Antibody Fv designs against a DNA-packaging protein from Bacillota

Target sequence: MMLELVRKALRVDGPDHDEEIQGLIAAARADLALSGVALEKAQSDDDPLIERAIITYCRAEFDYADQATDKLRQSYEMLKRHLTLSEEYRGGSS

Starting Fv, numbered sequentially along each chain (H: marks heavy-chain residues, L: light-chain residues, and unprefixed residues are the target's): VH: EVQLVQSGAEVKKPGASVKVSCKASGYGSSFLYLYWVRQAPGQGLEWIGEIYPFDRKKNFNEKFKSRATLTVDTSTSTAYLELSSLRSEDTAVYYCARGLFMRYWGQGTLVTVSS VL: DIQMTQSPSSLSASVGDRVTITCKASQNVDLFLAWFQQKPGKAPKGLIYSVKYRYSGVPSRFSGSGSGTDFTLTISSLQPEDFATYYCQQRNSRSVTFGQGTKVEIK

Computed backbone of the complex, before any changes:
């Protein structure tokens, strides 16, 4: 499940941060869709690239300070651009 | 945490131009969406336009498209809004905002246009 | 252009009251709806994004709901610091539109 994957990536034990983490997952999916990833793909739970994008977003945005934040945001943006340029992931079945 | 600091208040005559700056600090801030929003006295929020710095794609409210210029200086992490051909109804507080759903906001810049 | 219409334009309520503000879009805005709080003399502050998710630090008394064109911000137990104007916002790939605002006054 996406929540469990993100908990592990954030090194968070138990459910104490679940509401915040679920919000960050939803923010990542919304940002992907707004940027041009197909809504169906952005909402996927079993696509490895979407999972990586969500995890990277959540790591950059989670509520603790991290010197890696610039690199995480840069990595997210690069992956998002790749997805938006990919025919498989690009939205607008126009 | 991303922080946005805007330039100071301006007083202008009708027909002039104004250039408002917005300096960003914080990790990753240079990759976030950038927006400009204004608020006339006693009025609601009005979107002016946006730029996505990664690919420099811009979108504008059609109301401002002919008069608004958005630029970003990456070397100083500073964004600019230039609004030309000012009128008295352009008197407003001008805000920059960044991030998904405008998560981060500057403090605002009052621009007063009066004869 | 998408129009966003808030109701009511203003309201007065007492501390402890449940307050409901509605926002209606002229067309489906999917999950791209947010709510903002603005106190006098201050910049807006984000409350809710993607219809129902609170930003970190936003009190749990604030909640968002709705779908399609009809959306609601609820304050379950109004506090003195909630005196403010509230805005809904839509954004699609090309534009951003705010509702006209709802001023909440404490009796």
């Amino acid at each position: 499940m996406m929540l469990e994957l993100v908990r592990k990536a954030l090194r968070v034990d138990g459910p104490d941060h679940d509401e915040e983490i679920q919000g960050l997952i939803a923010a990542a999916r919304a940002d992907l869709a707004l940027s041009g990833v197909a809504l169906e793909k952005a909402q996927s739970d079993d696509d490895p690239l979407i999972e990586r994008a969500i995890i990277t977003y959540c790591r950059a945005e989670f509520d603790y300070a991290d010197q890696a934040t610039d690199k995480l945001r840069q990595s997210y943006e690069m992956l998002k651009r790749h997805l938006t340029l990919s025919e498989e992931y690009r939205g607008g079945s126009s | 945490e991303v922080q946005l600091v805007q330039s100071g208040a301006e007083v202008k005559k009708p027909g002039a131009s104004v250039k408002v700056s917005c300096k960003a600090s914080g990790y990753g801030s240079s990759f976030l969406y950038l927006y400009w929003v204004r608020q006339a006295p006693g009025q609601g929020l009005e979107w002016i336009g946006e730029i996505y710095p990664f690919d420099r794609k811009k979108n504008f409210n059609e109301k401002f498209k002919s008069r608004a210029t958005l630029t970003v200086d990456t070397s100083t992490s500073t964004a600019y809004l230039e609004l030309s051909s000012l009128r008295s109804e352009d008197t407003a507080v001008y805000y920059c905002a960044r991030g998904l759903f405008m998560r981060y906001w500057g403090q605002g810049t009052l621009v007063t246009v009066s004869s | 252009d998408i129009q966003m219409t808030q109701s009511p334009s203003s309201l007065s309520a007492s501390v402890g009251d449940r307050v409901t503000i509605t926002c209606k879009a002229s067309q489906n805005v999917d999950l791209f709806l947010a709510w903002f709080q603005q106190k006098p003399g201050k910049a807006p502050k984000g409350l809710i994004y993607s219809v129902k998710y609170r930003y970190s630090g936003v009190p749990s008394r604030f909640s968002g709901s709705g779908s399609g064109t009809d959306f609601t911000l609820t304050i379950s137990s109004l506090q003195p610091e909630d005196f403010a104007t509230y805005y809904c916002q839509q954004r699609n790939s090309r534009s951003v539109t705010f509702g006209q605002g709802t001023k909440v006054e404490i009796k």

All structures and binding outcomes here are predictions from modeled interfaces, not measurements.

1. The design with H:Y27L, L:F32Y and L:Y53Q is predicted to bind far more weakly than the starting Fv, which remains the parent. In the parent, H:Y27 makes a backbone hydrogen bond to R73, L:F32 rests against A30, A33 and L34, and L:Y53 covers Q22, G23 and A26. Adding a hydroxyl beside a nonpolar patch, or trading a flat ring for glutamine, could be costly, but the variant has no reliable pose to inspect.

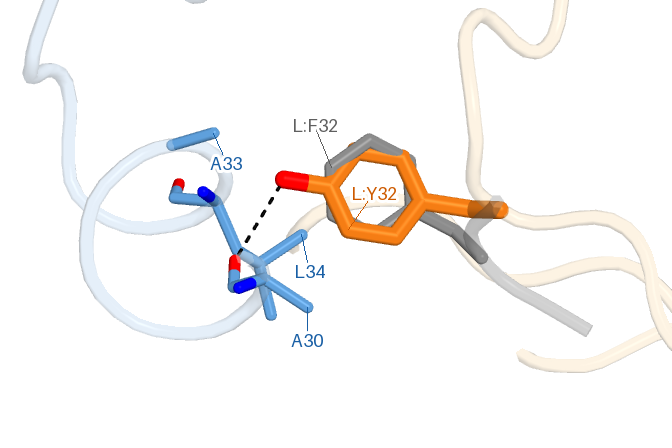
L:F32Y beside A30, A33 and L34, with the old side chain gray, the new one orange and target residues blue. These views use one predicted model apiece and draw its polar contacts as dashes; some don't hold up in repeat predictions, and the text doesn't count them.

2. Combining H:Y27A, H:F101H and L:N92Y is predicted to destabilize the complex severely, so the parent stands. H:F101, in CDR-H3, lies against A30, whose methyl group offers nothing to the polar atoms of histidine. H:Y27 supplies the bond to R73, while L:N92 only grazes L34. The model cannot place this variant with confidence, and any of the three mutations could be responsible.

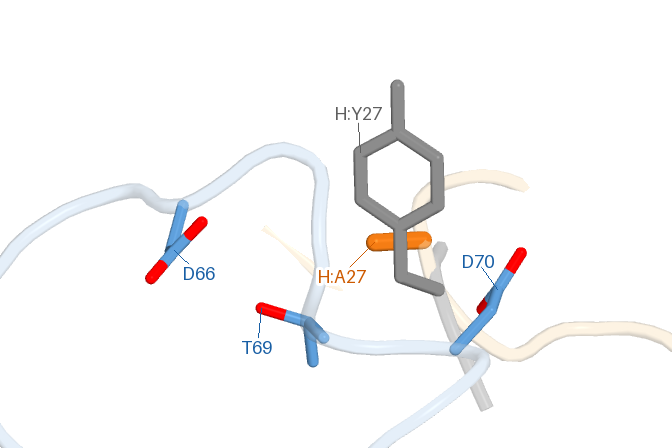
H:Y27A near D66, T69 and D70, with the variant laid onto the parent's pose.

3. H:L34M alone is computed to be highly unfavorable and is dropped. This CDR-H1 leucine has no lasting contact with the target, yet the variant yields no dependable pose. The contacts do not explain the result, although the leucine may support the loop from within.

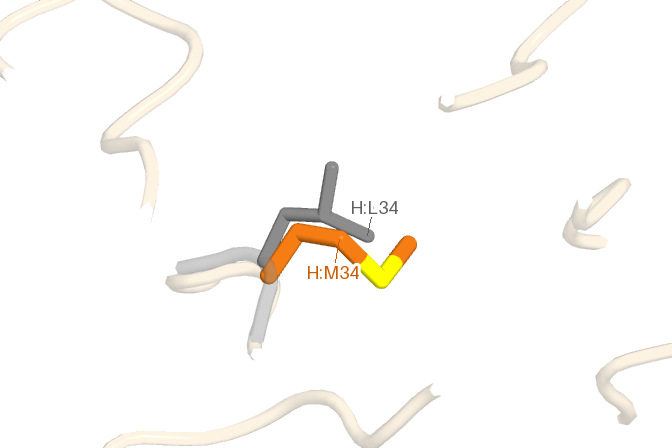
H:L34M, with the variant laid onto the parent's pose and no target residue close enough to draw.

4. With L:S93P, the Fv is predicted to bind more tightly, and this design becomes the parent. The CDR-L3 serine only brushes L34, whereas proline settles against it. A nonpolar ring is a natural partner for leucine, and proline also restricts the backbone, which may help hold the loop in position. The predicted gain comes even though H:F54 loses its contact with M78.

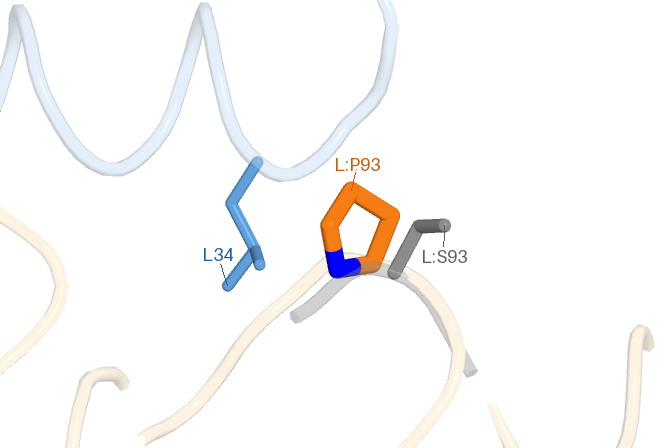
L:S93P next to L34.

5. Together, H:G28F, H:D55N and H:L100I are predicted to be very damaging, and none is kept. In the parent, the backbone of H:G28 hydrogen-bonds to D70, H:D55 only skims R81, and H:L100 in CDR-H3 sits against A27 and D31. Phenylalanine adds bulk where there was no side chain, asparagine removes a charge, and isoleucine branches closer to the backbone than leucine. Without a trustworthy pose, these effects cannot be separated.

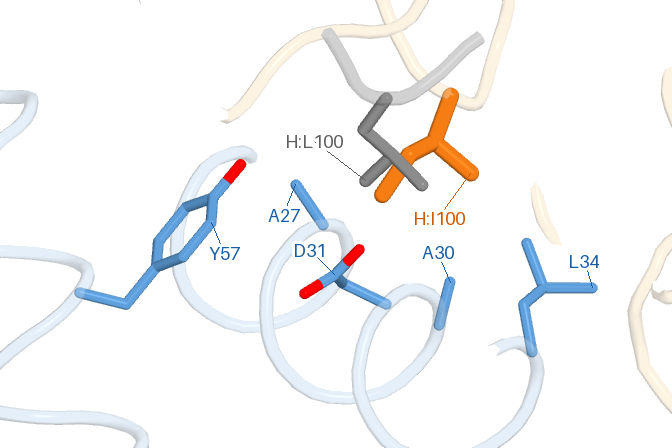
H:L100I among A27, A30, D31, L34 and Y57.

6. H:F31L is predicted to be tolerated, with no clear gain, so the parent is unchanged. The CDR-H1 phenylalanine lies across R73, Q74 and E77; leucine keeps R73 and Q74 but loses E77. Since that loss makes little difference, an aromatic ring seems unnecessary on this polar stretch of helix.

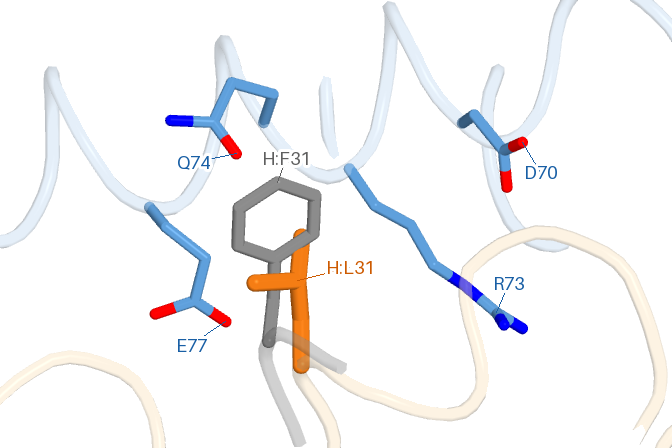
H:F31L near D70, R73, Q74 and E77.

7. Rewriting CDR-H1 with H:S30T, H:F31G and H:L32Y is predicted to stabilize the complex, and all three are carried forward. H:T30 meets E61, where serine had no regular partner. Glycine gives up the contacts of H:F31, and the bond from H:G28 to D70 disappears, but H:Y32 now leans on R73, which leucine hardly reached. Tyrosine can lie along an arginine side chain while offering a hydroxyl to polar neighbors, so it plausibly suits this site, though the credit belongs to the set.

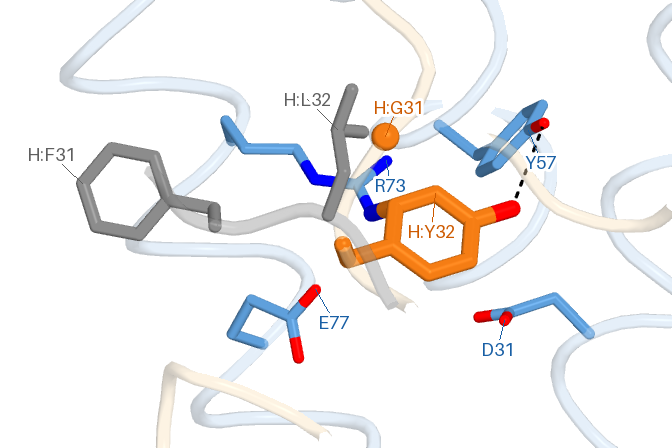
H:F31G and H:L32Y near D31, Y57, R73 and E77, with the old binder laid onto the new pose.

8. L:R94H is computed to be roughly neutral and is not adopted. The CDR-L3 arginine makes only glancing contact with S93 and S94 at the target's C-terminal end, and histidine makes no persistent contact. Neither the length nor the charge of arginine appears to matter much at this edge of the interface.

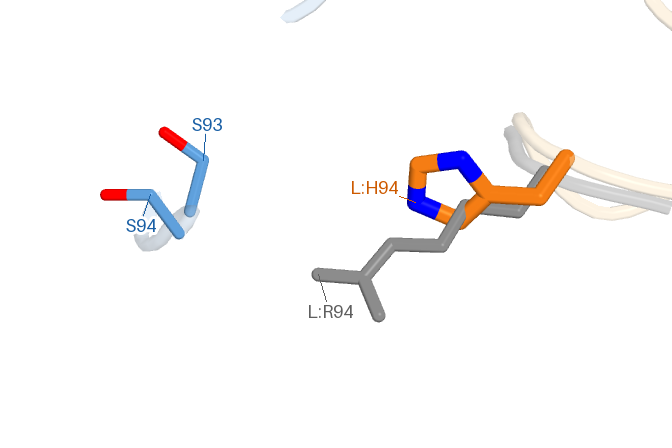
L:R94H near the target's S93 and S94.

9. A design carrying H:L100M, L:D30A and L:R91T is predicted to bind much more weakly and is set aside. Each mutation alters a contacting residue: H:L100 nestles among A27, A30, D31 and L34, L:D30 meets L39, and L:R91 lies against L34. Charged residues can contribute through their carbon atoms, so shortening the latter two may leave gaps, while methionine is more flexible than leucine. No credible pose emerges to test these ideas.

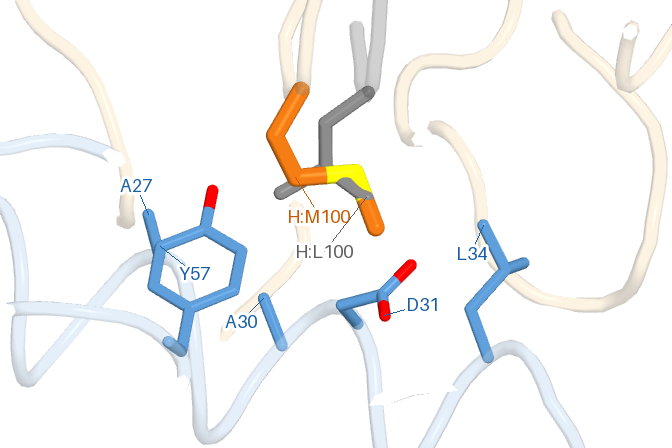
H:L100M among A27, A30, D31, L34 and Y57.

10. For L:V51I, predicted binding is about the same, and the parent keeps its valine. Neither side chain at this CDR-L2 position engages the target, so the extra carbon has no target surface to cover. Elsewhere H:Y32 picks up a contact with E61, without a clear effect on the outcome.

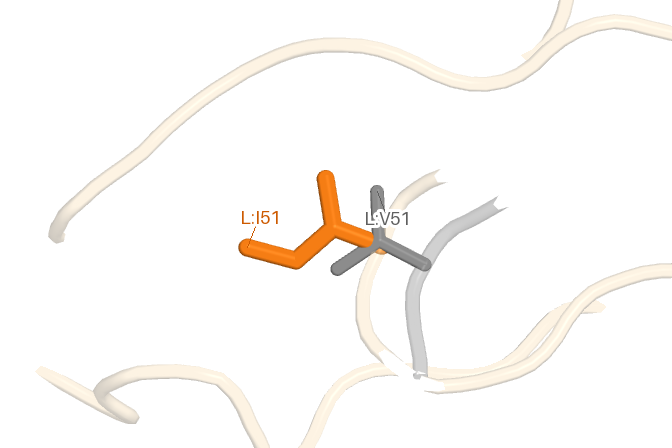
L:V51I, with no target residue close enough to draw.

11. The set H:Y33K, L:Y53Q and L:N92Y is computed to be strongly unfavorable, leaving the parent in place. H:Y33 lightly touches D31, L34 and S35, L:Y53 rests on Q22 and A26, and L:N92 grazes L34. Lysine might seem a good partner for D31, but the variant has no reliable pose in which to look for a salt bridge. Both light-chain mutations appeared in earlier unfavorable designs, which makes them suspects without isolating either.

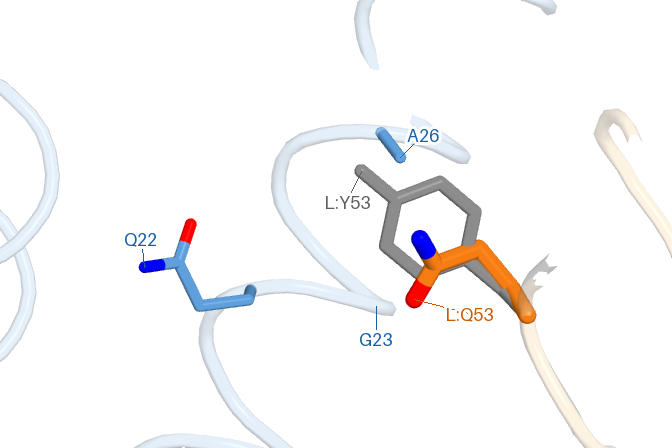
L:Y53Q near Q22, G23 and A26, with the variant laid onto the parent's pose.

12. H:G28E, L:R54H and L:P93S are together predicted to destabilize the complex greatly, and are discarded. H:G28 skims E61, while its glutamate replacement skims D70, another acid. In CDR-L2, the salt bridge from L:R54 to E19 fades to a faint touch with the shorter, mostly uncharged histidine. Serine at L:93 loosens the contact with L34, undoing the gain of design 4. A new contact between L:F32 and A30 evidently does not compensate.

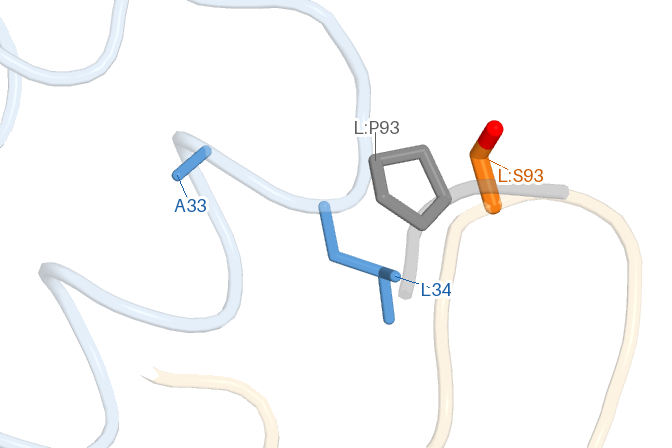
L:P93S beside A33 and L34.

13. With H:Y32A, L:Y53F and L:R94K, the Fv is predicted to bind more weakly, so the parent is retained. Alanine at H:32 cannot reach R73. Phenylalanine at L:53 keeps A26 but loses Q22, and lysine at L:94 gives up the marginal contacts of arginine. H:Y33 gains L34 and L:F32 gains A30. Given the indifference of L:94 in design 8, the two lost tyrosines are the likelier causes.

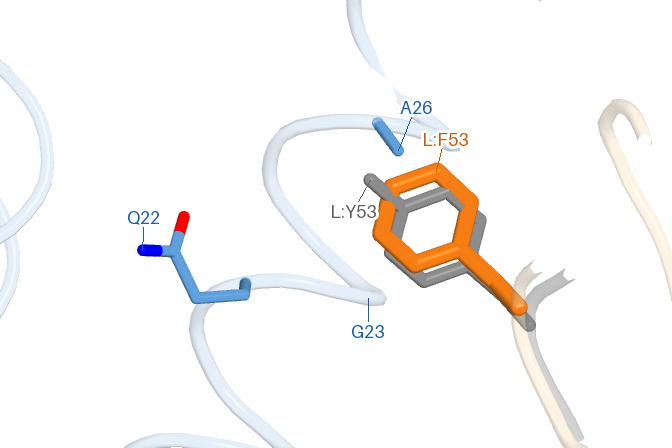
L:Y53F near Q22, G23 and A26.

14. Introducing H:Y33F, L:Y55R and L:R94H is predicted to be advantageous, and this design becomes the parent. H:F33 brushes D31, L34 and S35 just as tyrosine did, neither residue at L:55 has a stable target contact, and L:H94 only grazes S94. H:L100 even loses L34, so the contacts do not account for the gain. L:R94H was neutral alone, which points tentatively to the other two mutations or to the combination.

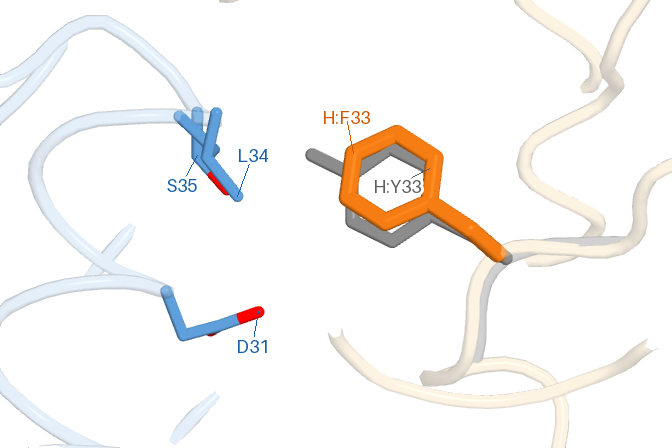
H:Y33F near D31, L34 and S35.

15. H:Y27P is predicted to be tolerated but brings no clear benefit, and is not carried forward. In this parent the tyrosine only brushes D70, and proline has no consistent contact. The ring therefore looks dispensable in the remodeled CDR-H1. This says little about designs 1 and 2, whose parent still had the backbone bond from H:Y27 to R73.

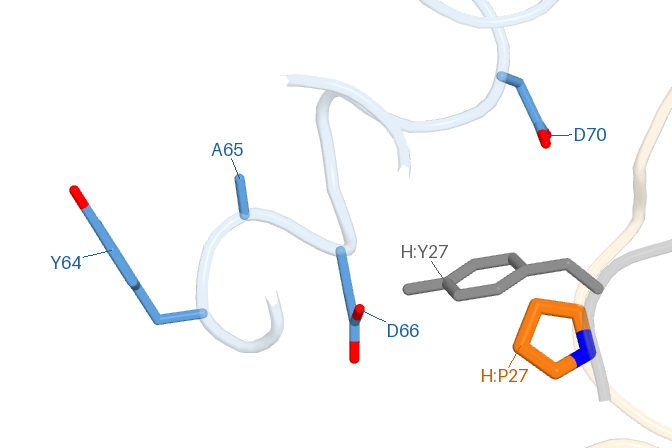
H:Y27P near Y64, A65, D66 and D70.

16. The combination H:L100I, L:L31D and L:P93V is predicted to be severely damaging, and the parent stays. Isoleucine at H:100 holds A30 and D31 but loses A27. L:L31, in CDR-L1, spans A30, L39 and Q43, and aspartate loses them all, as might be expected of a short, charged side chain on a largely nonpolar patch. Valine at L:93 still meets L34 but lacks the rigidity of proline. Added contacts from L:F32 to A30 and from L:Y53 to Q22 and G23 do not rescue the design.

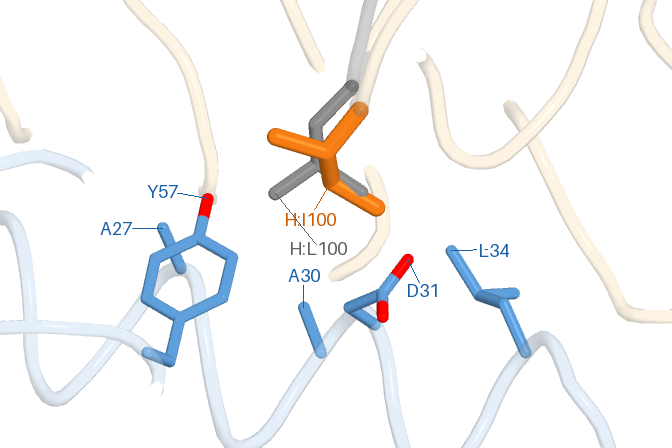
H:L100I among A27, A30, D31, L34 and Y57.

17. A design with H:G31M, H:F33Y and L:Y49R is predicted to bind far more weakly, and the parent is kept. Methionine at H:31 reaches R73, Q74 and E77, where glycine only skimmed E77, and H:Y33 remains peripheral. L:F32 again gains A30, and L:Y53 gains Q22 and G23. However, the framework residue L:Y49 covers G23 and A27 and hydrogen-bonds to the G23 backbone, whereas arginine keeps only its touch on G23. Glycine leaves the helix backbone accessible to a flat ring, so losing this fit is a plausible, though unisolated, cause.

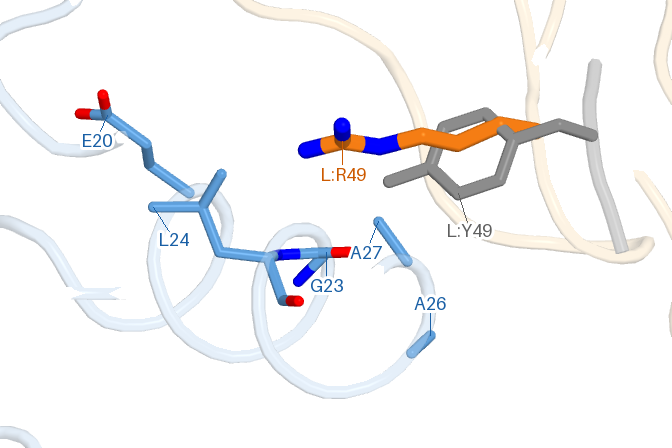
L:Y49R near E20, G23, L24, A26 and A27.

The best overall is design 14, predicted to bind far more tightly than the starting Fv, with a confidently modeled interface. It carries H:S30T, H:F31G, H:L32Y, H:Y33F, L:Y55R, L:S93P and L:R94H.

Final sequence: VH: EVQLVQSGAEVKKPGASVKVSCKASGYGSTGYFLYWVRQAPGQGLEWIGEIYPFDRKKNFNEKFKSRATLTVDTSTSTAYLELSSLRSEDTAVYYCARGLFMRYWGQGTLVTVSS VL: DIQMTQSPSSLSASVGDRVTITCKASQNVDLFLAWFQQKPGKAPKGLIYSVKYRRSGVPSRFSGSGSGTDFTLTISSLQPEDFATYYCQQRNPHSVTFGQGTKVEIK

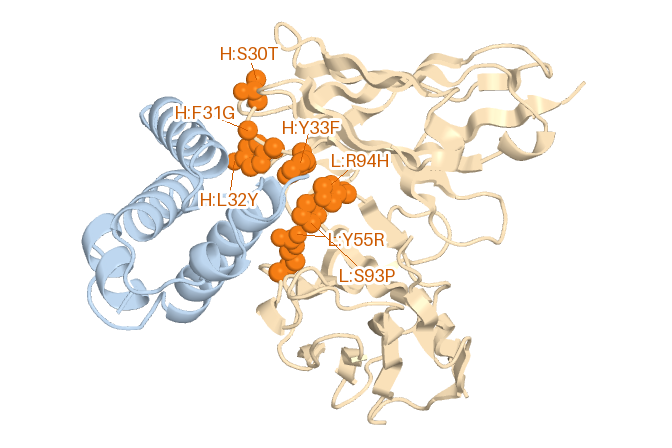
The whole final complex, with the target pale blue, the binder pale orange and side chains that differ from the start as orange spheres.

The predictions favor a binder that covers the target's small and nonpolar residues from G23 to L39 with closely fitting side chains. H:L100 and H:F101 meet A30, with the leucine also reaching A27 and D31. L:L31 spans A30, L39 and Q43 beside L:D30, while L:F32, L:R91 and L:P93 gather around L34. Proline at L:93 is the only gain traced to a single mutation.

Around this core, the models favor tyrosines that combine a flat face with a polar tip: L:Y49 at G23 and A27, L:Y53 at A26, H:Y32 hydrogen-bonded to E61 and R73, and H:Y52 hydrogen-bonded to E77 and K80. H:F54 also rests on E77, and L:R54 supplies a positive charge opposite E19.

The predictions argue against putting charge at L:31 or L:49, reshaping H:L100, adding bulk at H:G28, or giving up H:Y32, L:Y53 or the E19 salt bridge, though these warnings all come from combined mutations. H:L34M is computed to be unfavorable on its own despite making no target contact in the parent. There appears to be more freedom at L:51 and L:94, and at H:27 once CDR-H1 is remodeled.